Mutations in a nanobody designed against a BrnT family toxin

The target was a bacterial toxin of the BrnT family. Its modelled binding site centred on a hydrophobic surface formed by Phe29, Phe31 and Ala32 in a helix and Phe6, Ile38, Phe66, Phe68 and Ile73 in strands, bordered by the N-terminus and the loop carrying Pro34 and Arg36. All structures and binding effects described here were computed, and would need to be confirmed by experiment.

Target sequence: MARARFEWDSKKDEGNPEKHGVSFARAQFAFADPHRVIAEDIQHSSDERRHYCFGWVDGGILTVRFTFRNDVIRIFGAGYWRKGRRIYERENKIHRRASRRPQGYS

Starting nanobody: QWQLVESGGGLVQAGGSLRLSCTASGFTFSIFLTGWYRQTAGNEREWVAFIFSSGATNYADSVKGRFTISRDNAKNTVYLQMNSLKPEDTAVYYCATTGLWSSGYDSWGQGTPVTVSS

The predicted pose of the binder on its target:
């Protein structure tokens, strides 16, 4: 009965809110966005596949960088980056109406 | 794809309770995320609650303290316990589920209607 878990380096997480405005604990909720986008970073994947999750968290489109191995989602980066926002909007064809945004976040 | 079956909806007086169920049918693989959404006629679908395979949960502000999402792995079922129901909770409730690697949600149920009378 293995279930995916979230893990991260606590030292990287400690600095992430000051630098990027989000903790990794909050970043996990990008995965709950019904319009989330999951993509692989083929150029930076070697022995460990690297991935992105783009999702709405706390009033913005968050980019979450993660790896997945042995049922563990390891977050190693998270931020509200313009490139990630652009990818999310393109893949979802976001309208200006609120109907495309998850409700109840904030 | 997967089939999800919602059940447990119905007519209930304000202040009452209902428990919705979302059961995965026709498959046995792990579910990463299950969410509940609701929709009233002519309005946009509104997020209600999530549960991750890790057990982490989150709720829309409008339902915090009244609704509880939970999972029974033995039955492949996710529940939404709805207490202290209000007329504004009247909606068709949908569950949706996805594996980790899908963008968006893989499967949506057909919905179970809930009517809360004053």
């Amino acid at each position: 009965m293995a279930r995916a878990r979230f893990e991260w380096d606590s030292k990287k997480d400690e600095g992430n809110p000051e630098k990027h405005g989000v903790s990794f604990a909050r970043a996990q909720f990008a995965f709950a966005d019904p319009h989330r986008v999951i993509a692989e970073d083929i150029q930076h994947s070697s022995d460990e596949r690297r991935h992105y999750c783009f999702g709405w968290v706390d009033g913005g489109i968050l980019t979450v960088r993660f790896t997945f191995r042995n049922d563990v989602i390891r977050i190693f980066g998270a931020g509200y980056w313009r490139k990630g926002r652009r990818i999310y909007e393109r893949e979802n064809k976001i309208h200006r109406r609120a109907s495309r945004r998850p409700q109840g976040y904030s | 794809q997967w089939q999800l079956v919602e059940s447990g909806g119905g007519l209930v007086q304000a202040g009452g309770s209902l428990r919705l169920s979302c059961t995965a049918s026709g498959f046995t693989f792990s579910i990463f995320l299950t969410g509940w959404y609701r929709q009233t006629a002519g309005n946009e679908r509104e997020w209600v609650a999530f549960i991750f395979s890790s057990g982490a949960t989150n709720y829309a502000d409008s339902v915090k303290g009244r609704f509880t999402i939970s999972r029974d792995n033995a039955k492949n079922t996710v529940y939404l316990q709805m207490n202290s129901l209000k007329p504004e909770d009247t909606a068709v409730y949908y569950c949706a589920t996805t594996g980790l690697w899908s963008s968006g949600y893989d499967s949506w149920g057909q919905g179970t209607p809930v009517t809360v009378s004053s």

Residues were numbered sequentially along each chain, not by an antibody scheme. At the start, the binder's Phe32, Leu33, Phe50 and Phe52 gathered around the target helix, while Leu100 and Trp101 in CDR3 reached the strands. Each mutant was made from the best design so far, and all mutations were in the binder.

Thr57Ser changed a CDR2 residue that only grazed target Phe29. The mutant outperformed the starting design in silico and was carried forward. Ser57 made no steady contact with the target, so the contacts did not explain the gain.

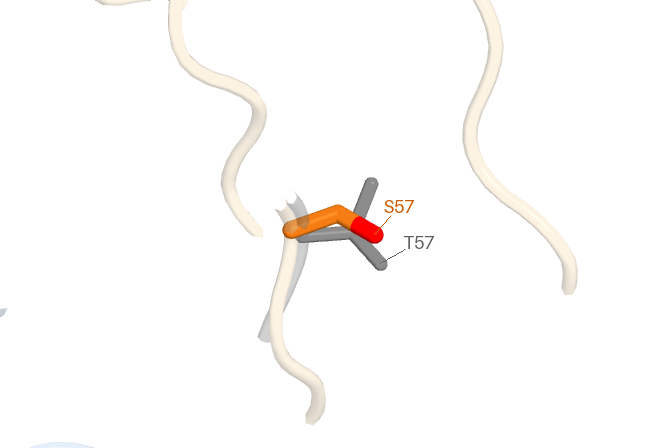
Thr57Ser is shown with the old side chain in gray and the new in orange; target residues, blue in other close-ups, are too distant to be drawn. Throughout, dashed lines are the polar contacts of just the one model drawn; the text follows the consensus of the predictions, so the two can differ.

Phe52Tyr/Leu100Tyr altered two central residues. Phe52 had rested on target Phe6, Phe29, Phe31 and Ala32, and Leu100 on target Phe31, Phe68 and Ile73, with a backbone hydrogen bond to Arg36. The modelled interface deteriorated sharply. No reliable complex was predicted, perhaps because hydroxyl groups and added bulk suited these nonpolar surfaces poorly.

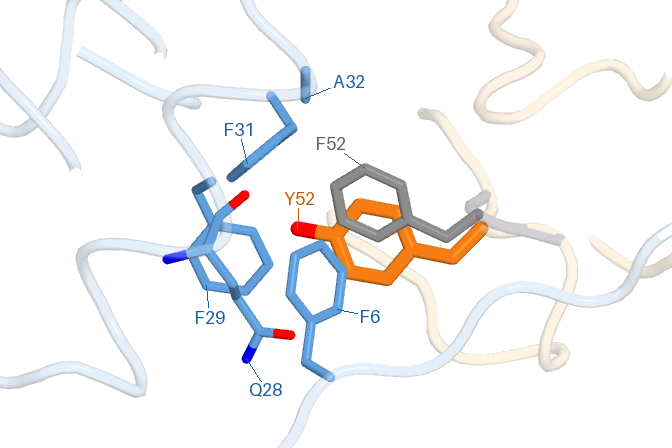
Phe52Tyr is overlaid on the earlier pose beside target Phe6, Phe29, Phe31 and Ala32.

Asn58Asp put a negative charge on a CDR2 residue in light contact with target Arg26 and Phe29. Computed performance was about the same, and the mutation was not kept. Asp58 formed a salt bridge with Arg26 and lay against Phe29, but the cost of desolvating the charges may have offset this.

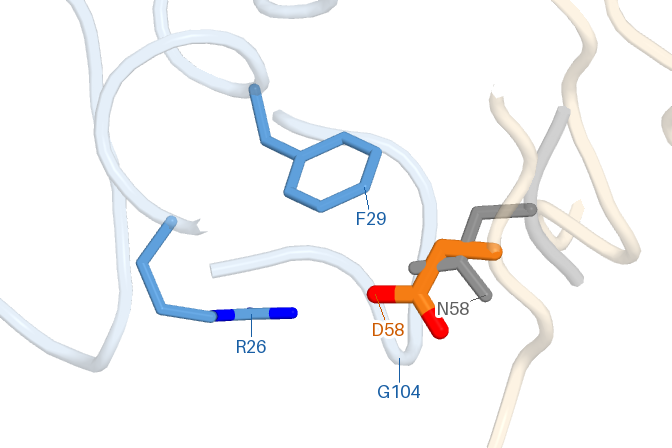
Asn58Asp is shown with target Arg26, Phe29 and Gly104.

Phe50Trp enlarged a CDR2 ring that touched target Phe29, Ala32 and Tyr105. The modelled interface neither improved nor deteriorated appreciably, so Phe50 stayed. Tryptophan kept the helix contacts without reaching target Tyr105, suggesting that this contact was dispensable.

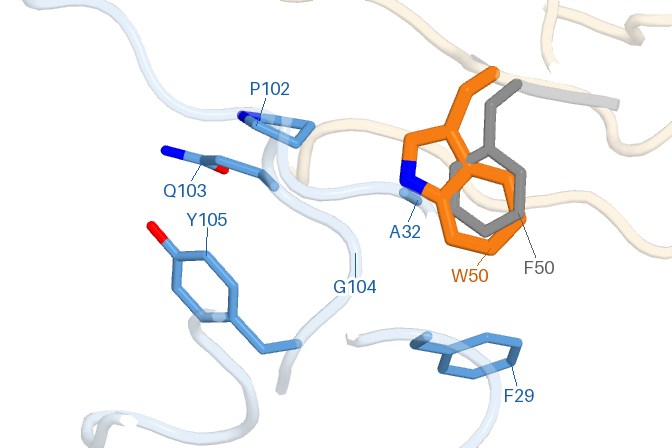
Phe50Trp is shown near target Phe29, Ala32 and Tyr105.

Phe50Leu/Gly104Ser replaced the same ring along with a CDR3 glycine that brushed target Pro34 and Arg36. This mutant underperformed in silico. It could not be placed with confidence, and the loss of either aromatic surface or glycine's backbone freedom could have been responsible.

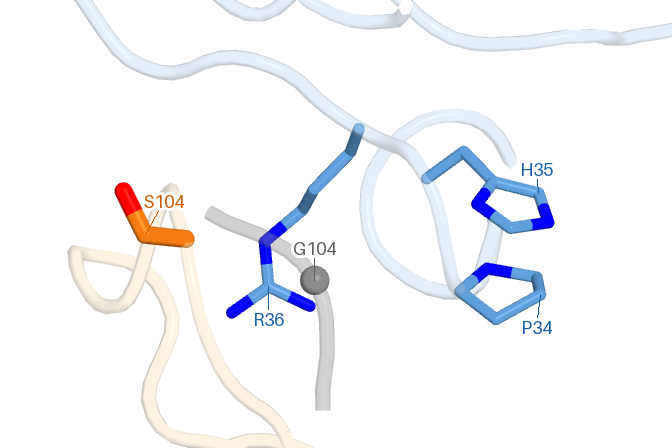
Gly104Ser is overlaid on the earlier pose beside target Pro34, His35 and Arg36.

Ala56Leu/Ser103Arg lengthened two side chains with only marginal contacts, Ala56 in CDR2 near target Gln28 and Ser103 in CDR3 near target Arg36, Val37 and Ile38. The modelled interface improved, making this the best design so far. Leu56 settled against target Gln28 and Phe29, while Arg103 lay along target Glu91 and hydrogen-bonded to its backbone and to Asn92. Extending the edges of the interface probably helped, although each mutation's share was unresolved.

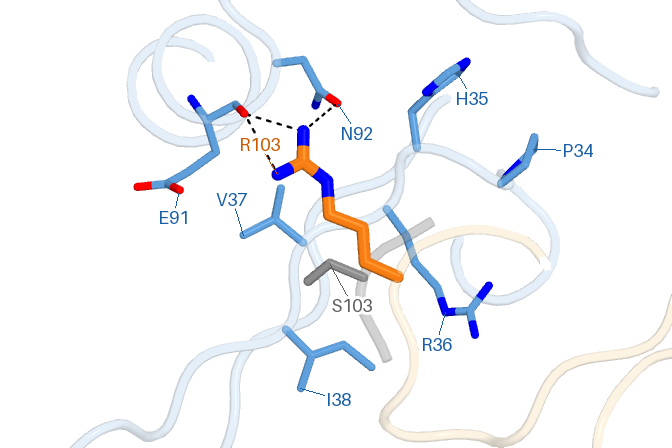
Ser103Arg is shown near target Arg36, Val37, Ile38, Glu91 and Asn92.

Leu56Phe/Thr98Leu exchanged the leucine on target Gln28 and Phe29 and a CDR3 threonine that skimmed target Arg36. The pair made little difference in silico and was dropped. Phe56 retained only a faint contact with Gln28, whereas Leu98 pressed against Arg36, so a loss and a gain may have cancelled.

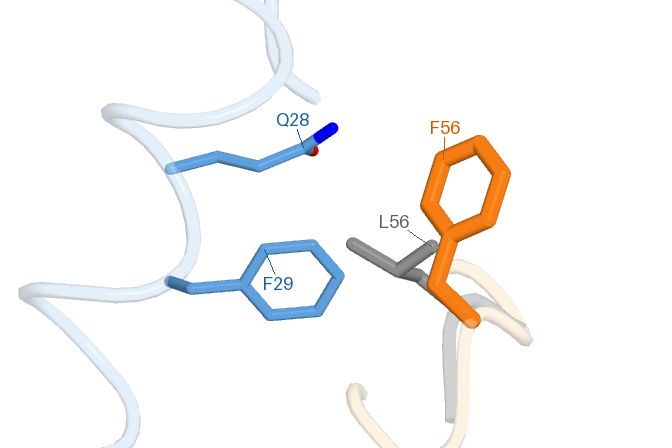
Leu56Phe is shown with target Gln28 and Phe29.

Leu56Tyr changed only the leucine lying on target Gln28 and Phe29. Relative to the best design so far, the modelled interface deteriorated. Tyr56 touched Phe29 but not Gln28, and binder Asn73 lost contact with target Arg3. Both aromatic replacements thus engaged Gln28 less well, suggesting that a rigid ring fitted this spot less closely than leucine.

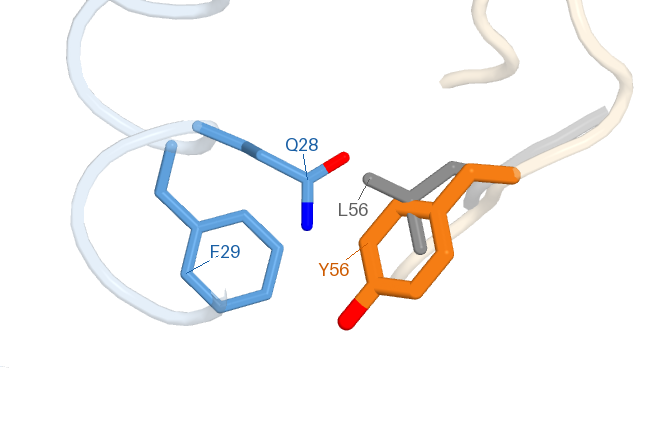
Leu56Tyr is shown with target Gln28 and Phe29.

Leu100Trp placed a much larger side chain where leucine met target Phe31, Phe68 and Ile73. The mutant underperformed by a wide margin in silico. No dependable binding mode emerged, probably because the indole was too large for the space.

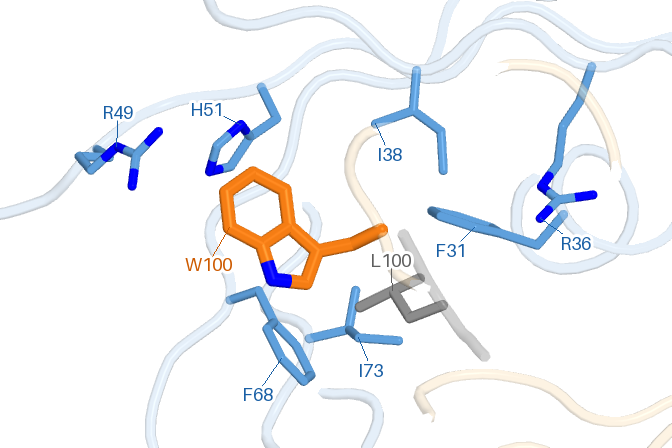
Leu100Trp is shown among target Phe31, Arg36, Ile38, Phe68 and Ile73.

Phe50Tyr added a hydroxyl to the ring contacting target Phe29, Ala32 and Tyr105. The computed result was essentially level, and phenylalanine was retained. Tyr50 held only the helix contacts, while binder Phe52 lost target Phe29 and binder Arg103 lost its hydrogen bond to the target's Glu91 backbone. Position 50 appeared to accept various aromatic rings.

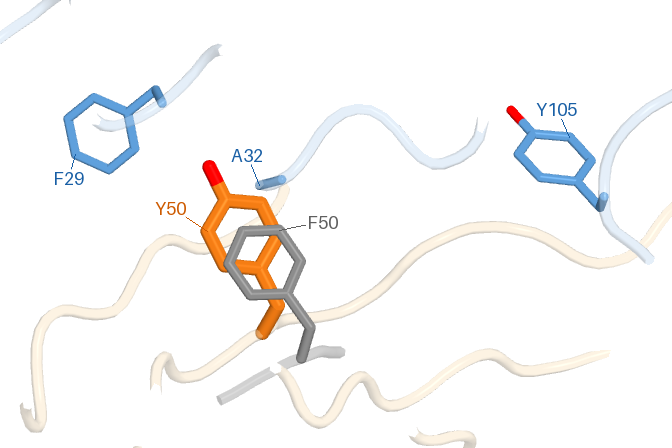
Phe50Tyr is shown with target Phe29, Ala32 and Tyr105.

Leu33Pro/Phe52Val changed a CDR1 leucine on target Ala32 and the ring spanning target Phe6, Phe29, Phe31 and Ala32. A large deterioration of the modelled interface followed. The binder's placement became uncertain; proline may have distorted the backbone, or valine may have been too short to fill the site.

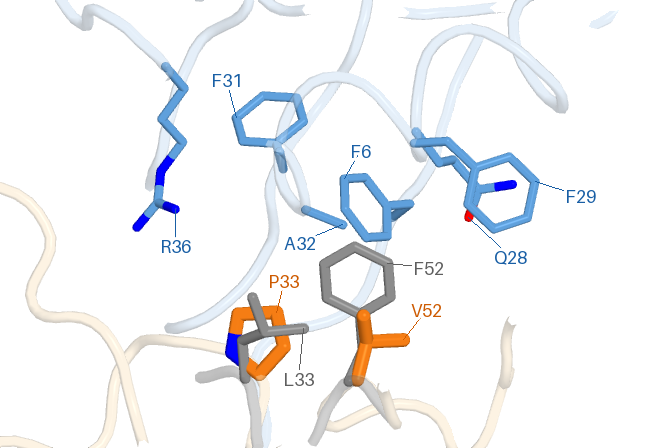
Leu33Pro/Phe52Val is overlaid on the earlier pose beside target Phe6, Phe29, Phe31 and Ala32.

Arg103His shortened the side chain that hydrogen-bonded to target Glu91 and Asn92. It roughly matched the best design so far in silico and was not adopted. His103 kept a hydrogen bond to Asn92 and leaned on target His35, which may have compensated for losing Glu91.

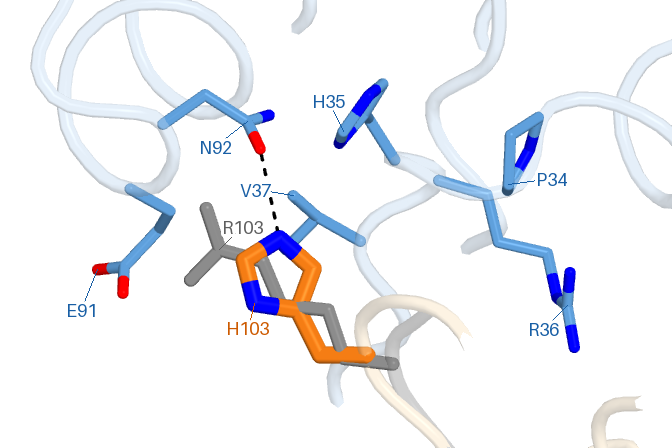
Arg103His is shown near target His35, Glu91 and Asn92.

Leu100Lys introduced a positive charge in place of the leucine against target Phe31, Phe68 and Ile73. The modelled interface deteriorated severely. No convincing complex was obtained, consistent with the cost of burying a charge among hydrophobic residues and near target Arg36.

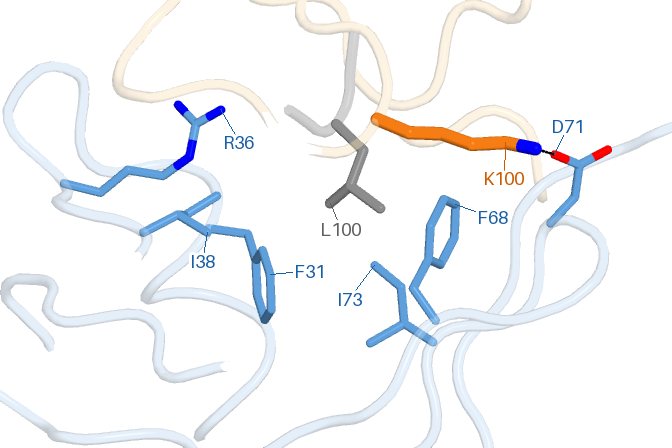
Leu100Lys is shown among target Phe31, Arg36, Phe68 and Ile73.

Phe52Trp expanded the ring seated on target Phe6, Phe29, Phe31 and Ala32. In silico, the mutant underperformed greatly. Trp52 traded target Ala32 for Gln28, binder Leu56 lost Gln28, and binder Trp47 and Phe50 lost target Tyr105. The extra bulk probably disturbed neighbouring packing, outweighing a new hydrogen bond from the binder's own Tyr105 to the backbone of target Ala32.

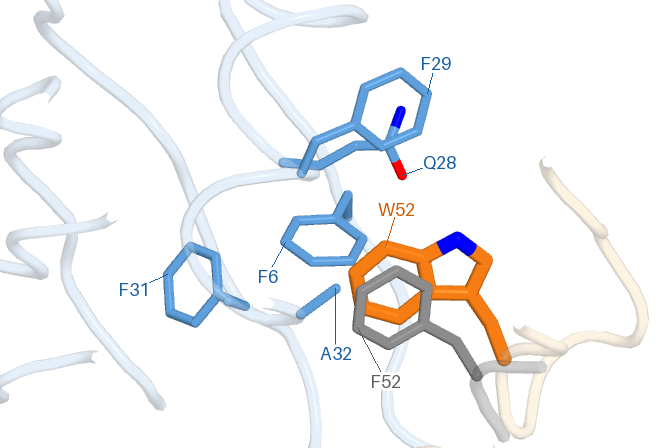
Phe52Trp is shown with target Phe6, Gln28, Phe29, Phe31 and Ala32.

Arg103Asp reversed the charge of the residue reaching target Glu91 and Asn92. It underperformed the best design so far in silico. Asp103 only grazed target Pro34 and Arg36, although binder Phe52 gained a contact with target Gln28. Unlike arginine or histidine, aspartate could not donate a side-chain hydrogen bond, and Glu91 may have repelled it.

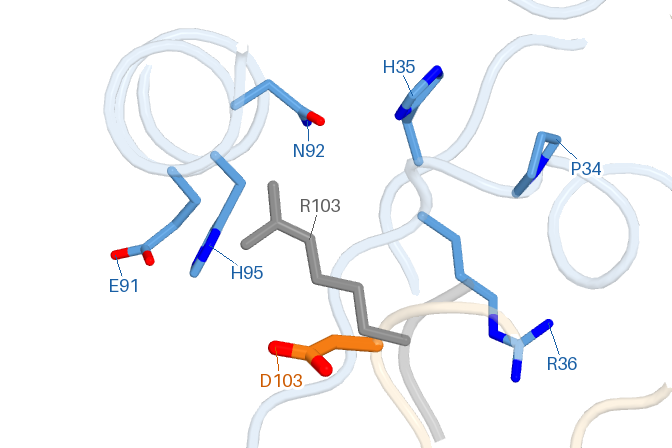
Arg103Asp is shown near target Pro34, Arg36, Glu91 and Asn92.

Phe52Leu substituted a smaller aliphatic group for the ring on target Phe6, Phe29, Phe31 and Ala32. The modelled interface improved, and the mutation was carried forward. Leu52 kept these partners except Phe29. Binder Phe32 gained target Arg36, binder Leu33 gained target Pro34, and binder Ser54 shifted from target Arg5 to Phe6, though binder Ser102 lost its backbone hydrogen bond to Arg36. Leucine may have filled the site while letting its neighbours sit closer.

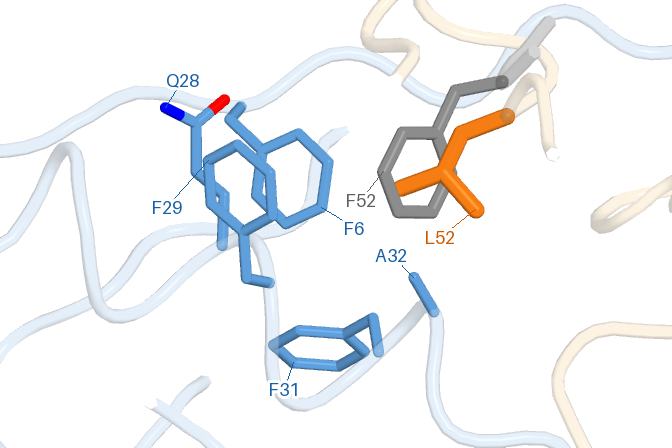
Phe52Leu is shown with target Phe6, Gln28, Phe29, Phe31 and Ala32.

Phe32Tyr/Leu100Asp altered a CDR1 ring touching target Ala4, Phe31, Arg36 and Ile73, and the leucine on target Phe31, Ile38, Phe68 and Ile73. The pair underperformed heavily in silico. Its orientation on the target was unresolved. A buried charge at position 100 was a plausible cause, as with lysine, but the effect of Tyr32 was not isolated.

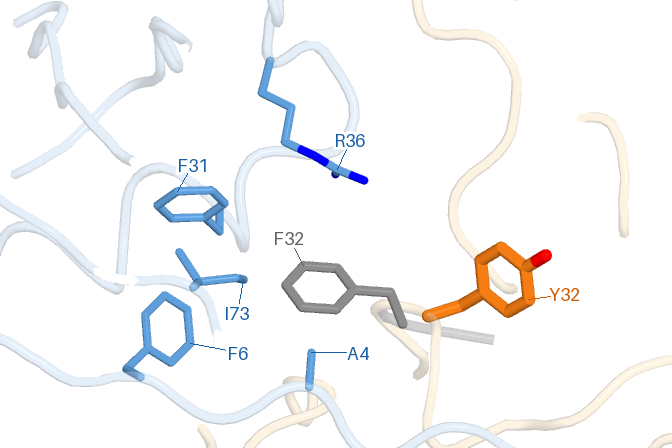
Phe32Tyr is overlaid on the earlier pose beside target Ala4, Phe31, Arg36 and Ile73.

Asn58Asp was made again, now alongside Leu52, Leu56 and Arg103, with the asparagine resting on target Phe29. The mutant outperformed the best design so far in silico and was kept. Asp58 stayed on Phe29 without the earlier salt bridge, binder Arg103 gained target His35 and Arg36, and binder Asn73 lost target Arg3. Local contacts did not explain the gain, which apparently depended on the intervening mutations.

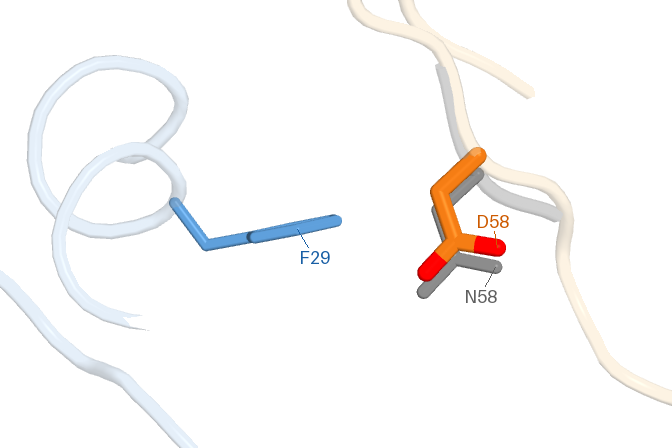
Asn58Asp is shown with target Phe29.

The best design overall carried Phe52Leu/Ala56Leu/Thr57Ser/Asn58Asp/Ser103Arg. It far outperformed the starting nanobody in silico, and its interface was predicted with confidence.

Final sequence: QWQLVESGGGLVQAGGSLRLSCTASGFTFSIFLTGWYRQTAGNEREWVAFILSSGLSDYADSVKGRFTISRDNAKNTVYLQMNSLKPEDTAVYYCATTGLWSRGYDSWGQGTPVTVSS

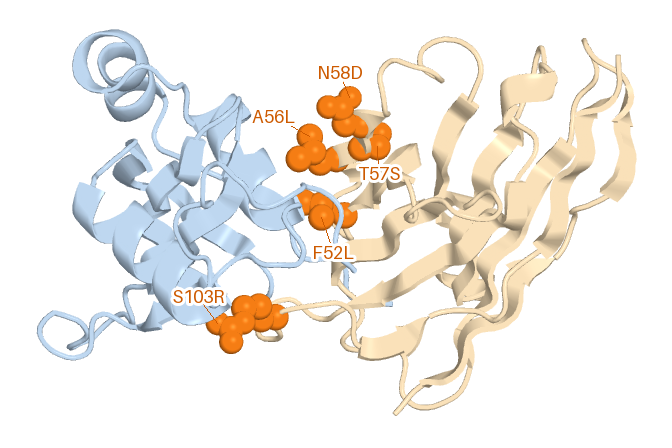
The final complex is shown with the target in pale blue, the binder in pale orange and side chains that differ from the start as orange spheres.

Overall, the predictions favored a hydrophobic core of closely matched size. Binder position 100 preferred leucine against target Phe31, Phe68 and Ile73, and position 52 preferred leucine against target Phe6, Phe31 and Ala32. Position 50 accepted phenylalanine, tyrosine or tryptophan over target Phe29 and Ala32. Binder Phe32, Leu33 and Trp101 completed this core, supported by hydrogen bonds to target Ala4, Pro34 and Arg36, although none of the three was mutated alone.

At the binder's rim, the predictions favored leucine at 56 against target Gln28 and Phe29, and a hydrogen-bond donor such as arginine or histidine at 103, facing target Glu91 and Asn92. They also favored serine at 57 and, in the final background, aspartate at 58. They argued against tryptophan at 52 or 100, charge at 100, tyrosine at 56 and aspartate at 103.